# Substitutions in an antibody Fv against ParE toxin

The target is the ParE toxin of an archaeal type II toxin-antitoxin system, parDE.

Target sequence: MTSIIPDYMPYGVEITETAKKELKRFNSEILQHFSKKVEKIRSNPKVFGKPLRSEYFGIWEYYFEKRFRILFKIDESRNIIVIVGIKHKDWF

Starting Fv, with VH and VL each numbered sequentially: VH: EVQLQQSGPELVKPGASVKMSCKASGYDITKYIMHWNKQSHGKSLEWIGYIFQSLELDGYNHKFKGKATLTVDKSSSTAYMDVRTLTSEDSAVYYCGRSDDSYIAYWGQGTTLTVSS VL: DVLMTQTPLSLPVSLGDQASISCRSSQTLLSSSGNYLLEWYLQKPGQSPKLLIYKASNRASGVPDRFSGSGSGTDFTLKISRVEAEDLGVYYCFQSNYLPLTFGGGTKLEIK

Modelled complex:
């Protein structure tokens, strides 16, 4: 009988000081929701994230609270994602 | 089972500092917001602030900014609150509490602080 | 800061009575998620607060169905259909929509 145990190694997480400043304006409900979205992103960032193009090349986005996007980079060499901002969808 | 066990009662002199603890068990302390609240004898609760360790965020009620400092030690699964420059007005029961979503769902049993000359 | 005003401050009852406690906020508690971020807590003598109602109308796990929460906007009500001895204590409303988080002044439910 072969063991079928998936080898999951979610990415580490870093959050830039800019992103932390943006987060501090949210209430606890939104912060908990954000934390859950980050757990999804770090588990499979290229499946859940959408890559941005042009001047935003190398940045990925994931939806957050209807009108916002989580912006992140994927650093494969360190096996981490780096949260670089939380922006209103119209900012793009 | 989620539990929050707070440190025992404190009797201190004015001008000193105190550091009280809140040990979390049954969950990862870094993944949830930990709140601290103050309740003076016979009065309502006042929110002091929060710490969200996994996001490296904290926030303070302006009334307690500079008075209270919140930290988390991940390795011991313990949240701490340091209250400085104590006066009799700091005498109260202090509660830690973990939020689920928007609301504080789990409360520690409280730490009684008495500041007496 | 969002002011949370509870009435009455003291509510004497006989066992079996219906009780009604009001909470009014100085700003709407409607969050971006579409929920009213208003909680009710019961603090029995010598104990820490215990969650009764979250998001205005949802009973927490293990809370008897004689407790109900209602309201919207800035006006919220906690009702207890038939008061039992174990319901005595101080009830607090709480808002988590704005920082700083704020509690009401409390309503003491006590026997006549």
């Amino acid at each position: 009988m072969t063991s079928i145990i998936p080898d999951y190694m979610p990415y580490g997480v870093e959050i830039t000081e800019t992103a932390k400043k943006e987060l501090k304006r949210f209430n606890s409900e939104i912060l908990q929701h954000f934390s859950k979205k980050v757990e999804k992103i770090r588990s499979n960032p290229k499946v859940f994230g959408k890559p941005l193009r042009s001047e935003y090349f190398g940045i990925w986005e994931y939806y957050f609270e209807k009108r916002f996007r989580i912006l992140f980079k994927i650093d494969e060499s360190r096996n981490i994602i780096v949260i670089v901002g939380i922006k209103h969808k119209d900012w793009f | 089972e989620v539990q929050l066990q707070q440190s025992g009662p404190e009797l201190v002199k004015p001008g000193a500092s105190v550091k009280m603890s809140c040990k979390a068990s049954g969950y990862d302390i870094t993944k949830y917001i930990m709140h601290w609240n103050k309740q003076s004898h016979g009065k309502s609760l006042e929110w002091i602030g929060y710490i969200f360790q996994s996001l490296e965020l904290d926030g303070y009620n302006h009334k307690f900014k500079g008075k209270a400092t919140l930290t988390v030690d991940k390795s011991s699964s313990t949240a701490y609150m340091d209250v400085r420059t104590l006066t009799s007005e700091d005498s109260a029961v202090y509660y830690c509490g973990r939020s689920d979503d928007s609301y504080i769902a789990y409360w520690g049993q409280g730490t009684t602080l008495t500041v007496s000359s | 800061d969002v002011l949370m005003t509870q009435t009455p401050l003291s509510l004497p009852v006989s066992l079996g009575d219906q009780a009604s406690i009001s909470c009014r906020s100085s700003q709407t508690l409607l969050s971006s998620s579409g929920n009213y971020l208003l909680e009710w807590y019961l603090q029995k003598p010598g104990q820490s607060p215990k969650l009764l109602i979250y998001k205005a109308s949802n009973r927490a796990s293990g809370v008897p169905d004689r407790f109900s929460g209602s309201g919207s906007g800035t006006d919220f009500t906690l009702k207890i259909s038939r008061v039992e001895a174990e319901d005595l204590g101080v009830y607090y409303c709480f808002q988590s929509n704005y920082l700083p988080l704020t509690f009401g002044g409390g309503t003491k439910l006590e026997i006549k």

All structures and binding effects described here are computed predictions, not measurements.

1. VH S99L replaces a CDR-H3 serine that grazes target Q32. Predicted affinity is lower, and the starting design remains the baseline. The leucine rests against target S28, but may be too bulky for this spot.

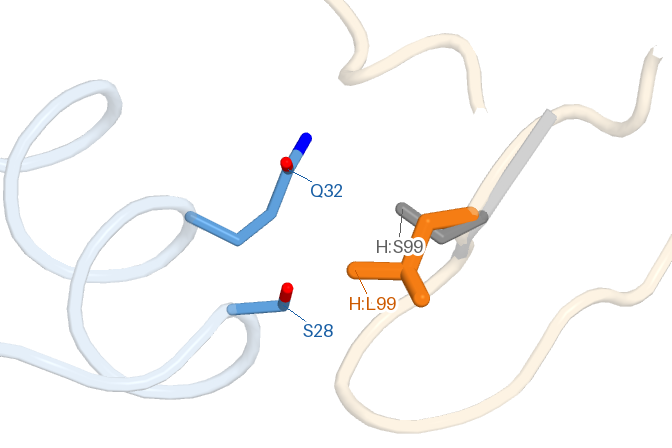
VH S99L beside target S28 and Q32, with the old side chain gray, the new one orange and target residues blue. The close-ups each come from a single predicted structure, whose polar contacts are dashed; the text counts only contacts that most of the models share.

2. VH K31L + VH D101E changes a CDR-H1 lysine that pairs with target E39 near target R42, and a CDR-H3 aspartate close to the like-charged target E29. The pair is predicted to be neutral and is not kept. The leucine packs against target E39 and its backbone hydrogen-bonds to target Q32, while the glutamate stays near target E29. Relief of repulsion from target R42 may offset the lost salt bridge.

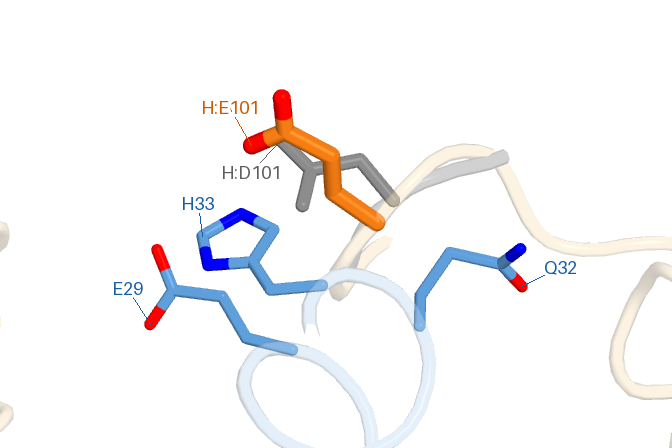
VH D101E with target E29, Q32 and H33.

3. VH L57Y + VL S33R alters a CDR-H2 leucine nestled among target K20, L23, K24 and L31, and a CDR-L1 serine hydrogen-bonded to target E29. Predicted affinity falls sharply, so the baseline stands. The complex cannot be modelled reliably. Tyrosine may overfill the leucine's site, though either substitution could be responsible.

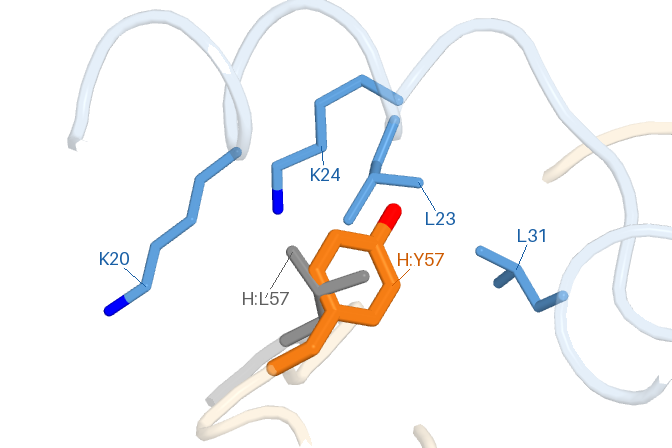
VH L57Y with target K20, L23, K24 and L31.

4. VL N35H exchanges a CDR-L1 asparagine in marginal contact with target E29. Predicted affinity is essentially unchanged, and the asparagine stays. Histidine makes equally little contact, which probably explains the tolerance.

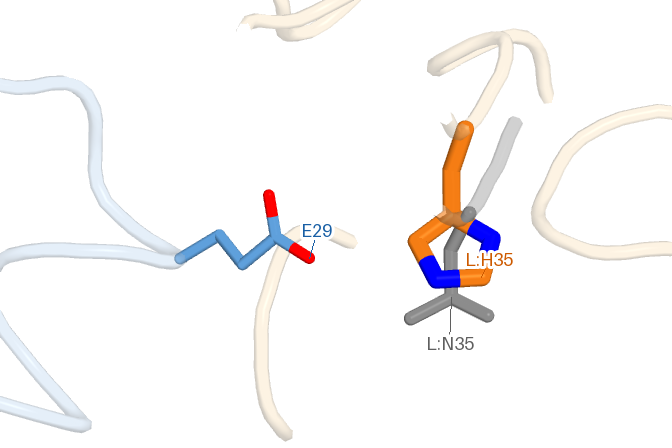
VL N35H beside target E29.

5. VH L57W + VH S102V + VL S31K replaces the leucine lying against target K20, L23, K24 and L31, and two serines that meet target E29, by packing in CDR-H3 and by a hydrogen bond in CDR-L1. This is a much poorer predicted binder and is set aside. No dependable binding geometry emerges. As in design 3, a large aromatic at VH 57 is a plausible cause, but it is not tested alone.

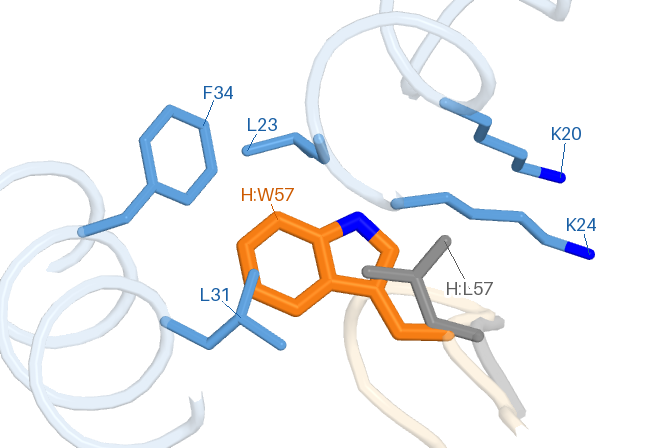
VH L57W laid onto the earlier design's pose, with target K20, L23, K24, L31 and F34.

6. VH Y103E + VL S33L changes a CDR-H3 tyrosine with no persistent target contact and a serine that hydrogen-bonds to target E29. Predicted affinity rises, and both substitutions enter the baseline. The glutamate also lacks a stable contact, whereas the leucine packs against target E29, I30, H33 and E65. This broader packing likely outweighs the lost hydrogen bond, although an indirect contribution from VH E103 is possible.

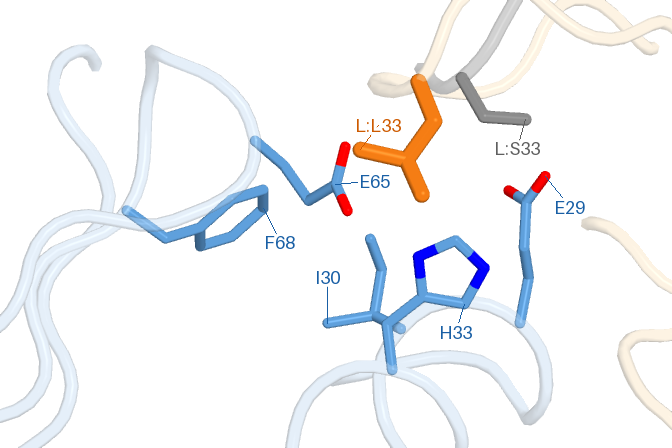
VL S33L with target E29, I30, H33, E65 and F68.

7. VH S99L is applied to the new baseline, where the serine brushes target S28 and Q32. The predicted effect is negative, and the serine is retained. Leucine finds no lasting partner. VH D100 gains a hydrogen bond to target S28, but VH D58 loses its salt bridge to target K24 and VH I33 its packing on target L31, suggesting that bulk here shifts neighbouring loops.

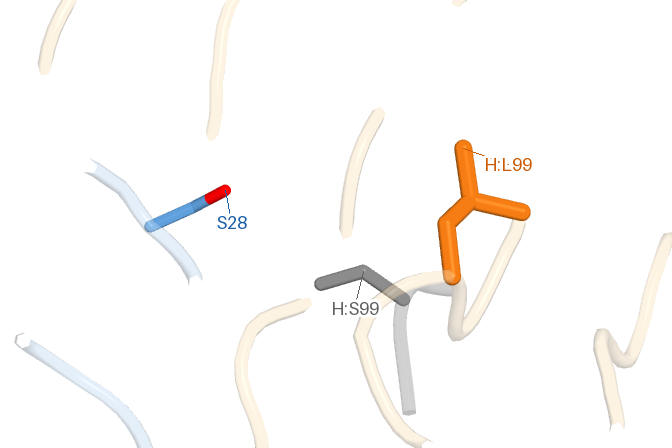
VH S99L beside target S28.

8. VH S54R + VL L33N replaces a CDR-H2 serine that skims target S35 and the leucine covering target E29, I30, H33 and E65. The combination is predicted to be deleterious and is dropped. The arginine forms a salt bridge with target E39, though near the positive target R42, and the asparagine hydrogen-bonds to target E29 and E65. These polar contacts apparently fail to repay the lost leucine packing.

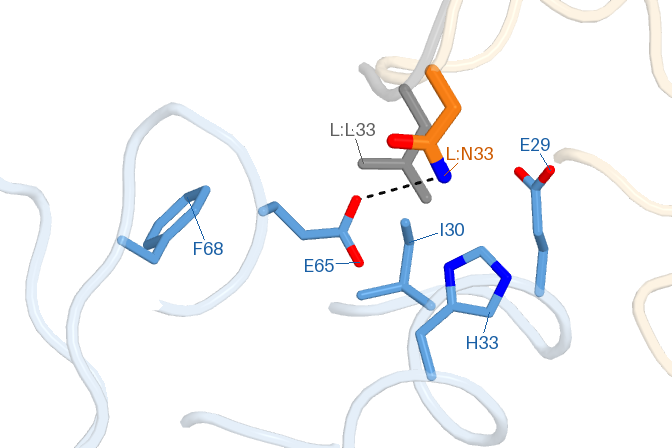
VL L33N with target E29, I30, H33, E65 and F68.

9. VH K31L + VH S54R + VH D101E spans the three VH loops. In the baseline, the lysine bonds to target Q32 and E39, the serine lightly touches target S35, and the aspartate hydrogen-bonds to target H33 near target E29. The design is a better predicted binder and becomes the baseline. The leucine keeps the backbone bond to target Q32 and packs on target E39, while the arginine takes over the salt bridge and reaches target V13. The glutamate adds a backbone bond to target S28, packing on target H33 and a salt bridge to target K36. Since the other two substitutions are neutral in design 2, the arginine may matter, but the baselines differ and the credit belongs to the set.

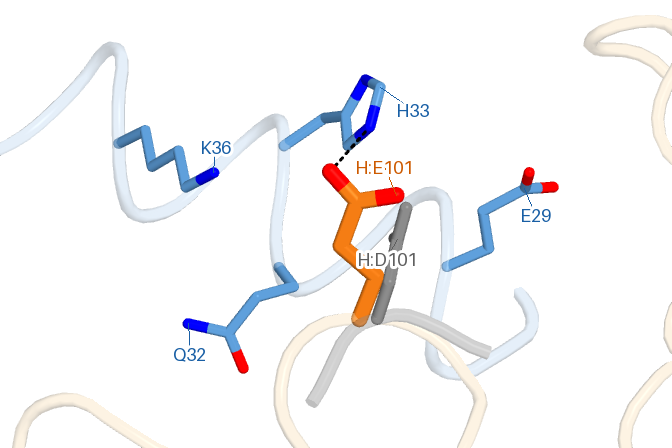
VH D101E with target E29, Q32, H33 and K36.

10. VH S99L + VL L33N changes the serine at the edge of target Q32 and the leucine packed against target E29, I30, H33 and E65. Predicted affinity is far lower, and neither is kept. VH L99 makes no consistent contact, VL N33 packs only on target E29, and VH E101 loses its hydrogen bond to target H33. Both substitutions appear in earlier poorer designs, so their costs may add.

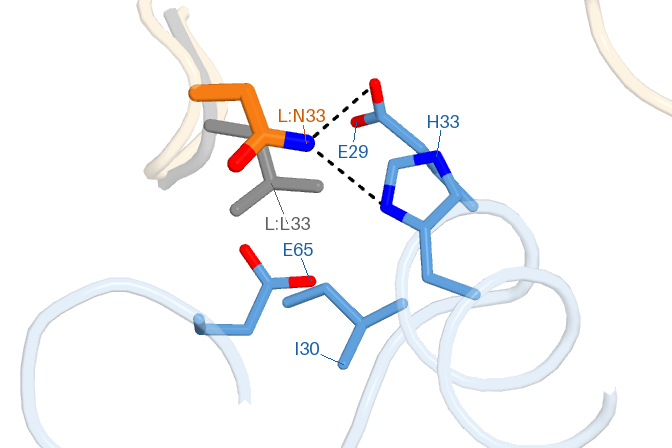
VL L33N with target E29, I30, H33 and E65.

11. VH Y32S + VH E101R removes a CDR-H1 ring resting on target Q32 and reverses the charge of the glutamate that engages target S28, H33 and K36. The predicted effect is strongly negative, leaving the baseline in place. Both new residues make only glancing contacts, and VH L31 loses its backbone bond to target Q32. Arginine might seem suited to the nearby target E29, but it forms no salt bridge and may be repelled by target K36. Losing the ring could also contribute.

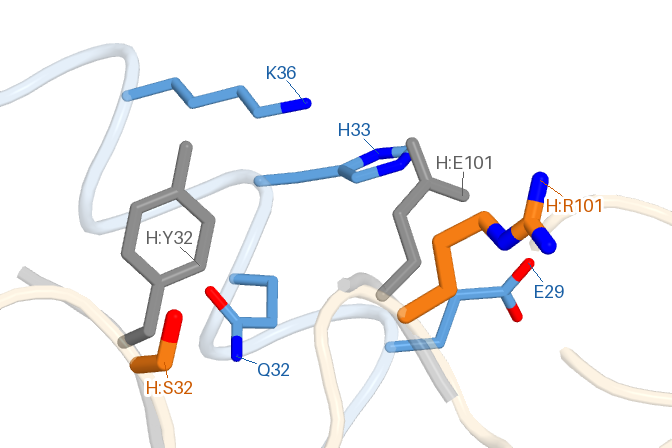
VH Y32S + VH E101R with target E29, Q32, H33 and K36.

12. VH I33M swaps a CDR-H1 isoleucine that packs against target S28. It is predicted to be beneficial and joins the baseline. Methionine touches the same residue, while VL K55 gains a salt bridge to target E29. A flexible, unbranched side chain may let the interface settle, but the local contacts do not explain the gain.

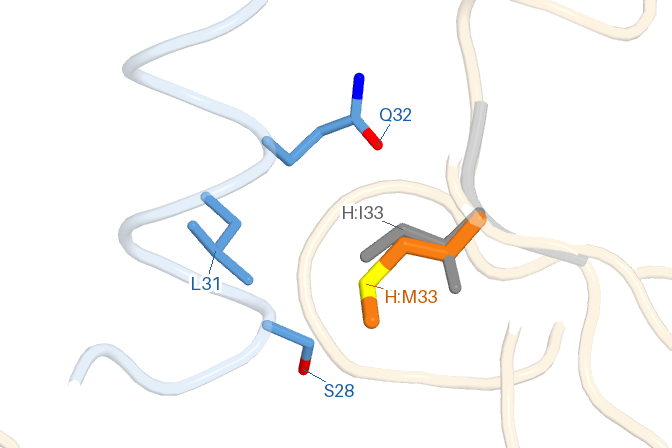
VH I33M with target S28, L31 and Q32.

13. VH D58L + VL N97S replaces a CDR-H2 aspartate that holds target K24 through a salt bridge and a backbone hydrogen bond, and a CDR-L3 asparagine hydrogen-bonded to target N27. Predicted affinity falls steeply, and the baseline is unchanged. Each new residue scarcely reaches its former partner, so the loss of both polar anchors is the likely cause.

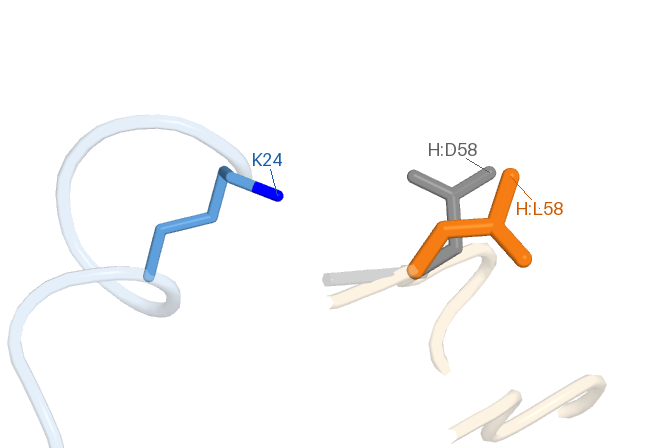
VH D58L beside target K24.

14. VH D58L alone changes the aspartate paired with target K24. Predicted affinity is lower, so the aspartate stays. Leucine cannot complement the lysine's charge and makes no stable contact. The drop is smaller than in design 13, implying that VL N97 makes its own contribution.

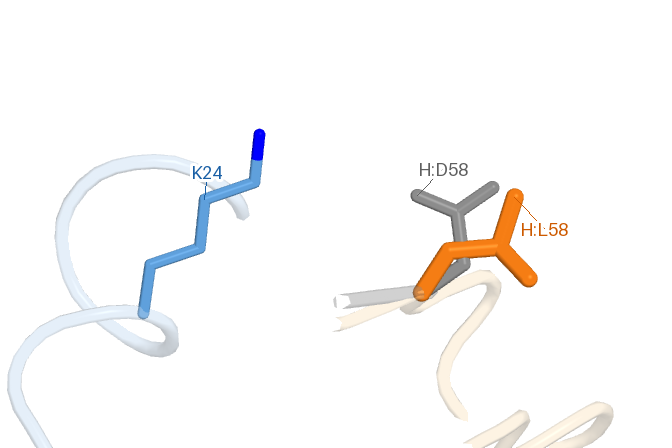
VH D58L as a single substitution, with target K24.

15. VH L31V + VH F52L + VH D58N alters the leucine contacting target Q32 and E39, a CDR-H2 phenylalanine lying across target L31, Q32 and S35, and the aspartate bound to target K24. The result is a poorer predicted binder and is not adopted. Valine preserves its position's contacts and adds a backbone bond to target S35, but VH L52 loses target Q32 and VH N58 disengages. VH D28 also approaches the like-charged target E39. The missing charge at VH 58 fits design 14, though the other changes may share the blame.

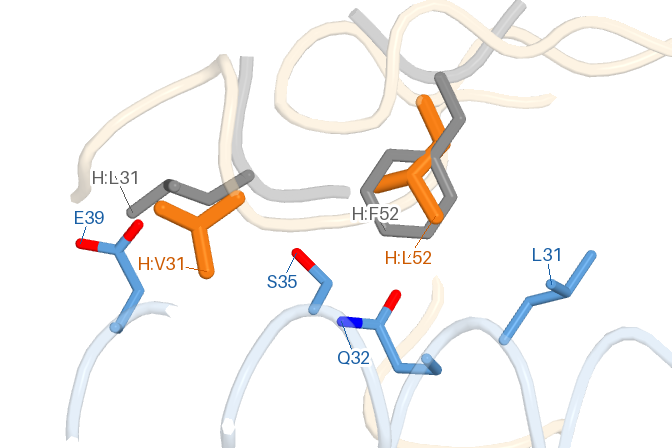
VH L31V + VH F52L with target L31, Q32, S35 and E39.

The best design overall is design 12, whose predicted affinity is far higher than that of the starting Fv. It carries VH K31L + VH I33M + VH S54R + VH D101E + VH Y103E + VL S33L, and its interface is modelled with confidence.

Final sequence: VH: EVQLQQSGPELVKPGASVKMSCKASGYDITLYMMHWNKQSHGKSLEWIGYIFQRLELDGYNHKFKGKATLTVDKSSSTAYMDVRTLTSEDSAVYYCGRSDESEIAYWGQGTTLTVSS VL: DVLMTQTPLSLPVSLGDQASISCRSSQTLLSSLGNYLLEWYLQKPGQSPKLLIYKASNRASGVPDRFSGSGSGTDFTLKISRVEAEDLGVYYCFQSNYLPLTFGGGTKLEIK

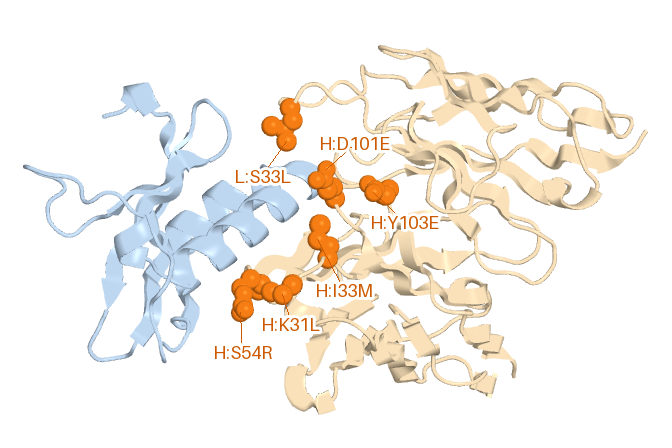
The final complex, with the target pale blue, the binder pale orange and side chains that differ from the start as orange spheres.

The predictions favor a binder that lays nonpolar side chains on the target's helices and matches the charges around them. VH F52, L55 and L57 cover the patch around target L31, VL L33 packs on target E29 and I30, and VH Y32 meets target Q32. Methionine is preferred to isoleucine at VH 33, against target S28. Acidic VH E56 and D58 pair with target K20 and K24, while VH L31, R54 and E101 are favored as a set facing target E39 and H33. Polar VL S31, N35 and K55 surround target E29, and VL N97 hydrogen-bonds to target N27.

The clearest things to avoid are leucine in place of the small VH S99 and loss of the acid at VH 58. On the evidence of combined substitutions, the predictions also disfavor large aromatics at VH 57, asparagine or arginine at VL 33, serine at VL 97, and arginine at VH 101 together with loss of the VH Y32 ring.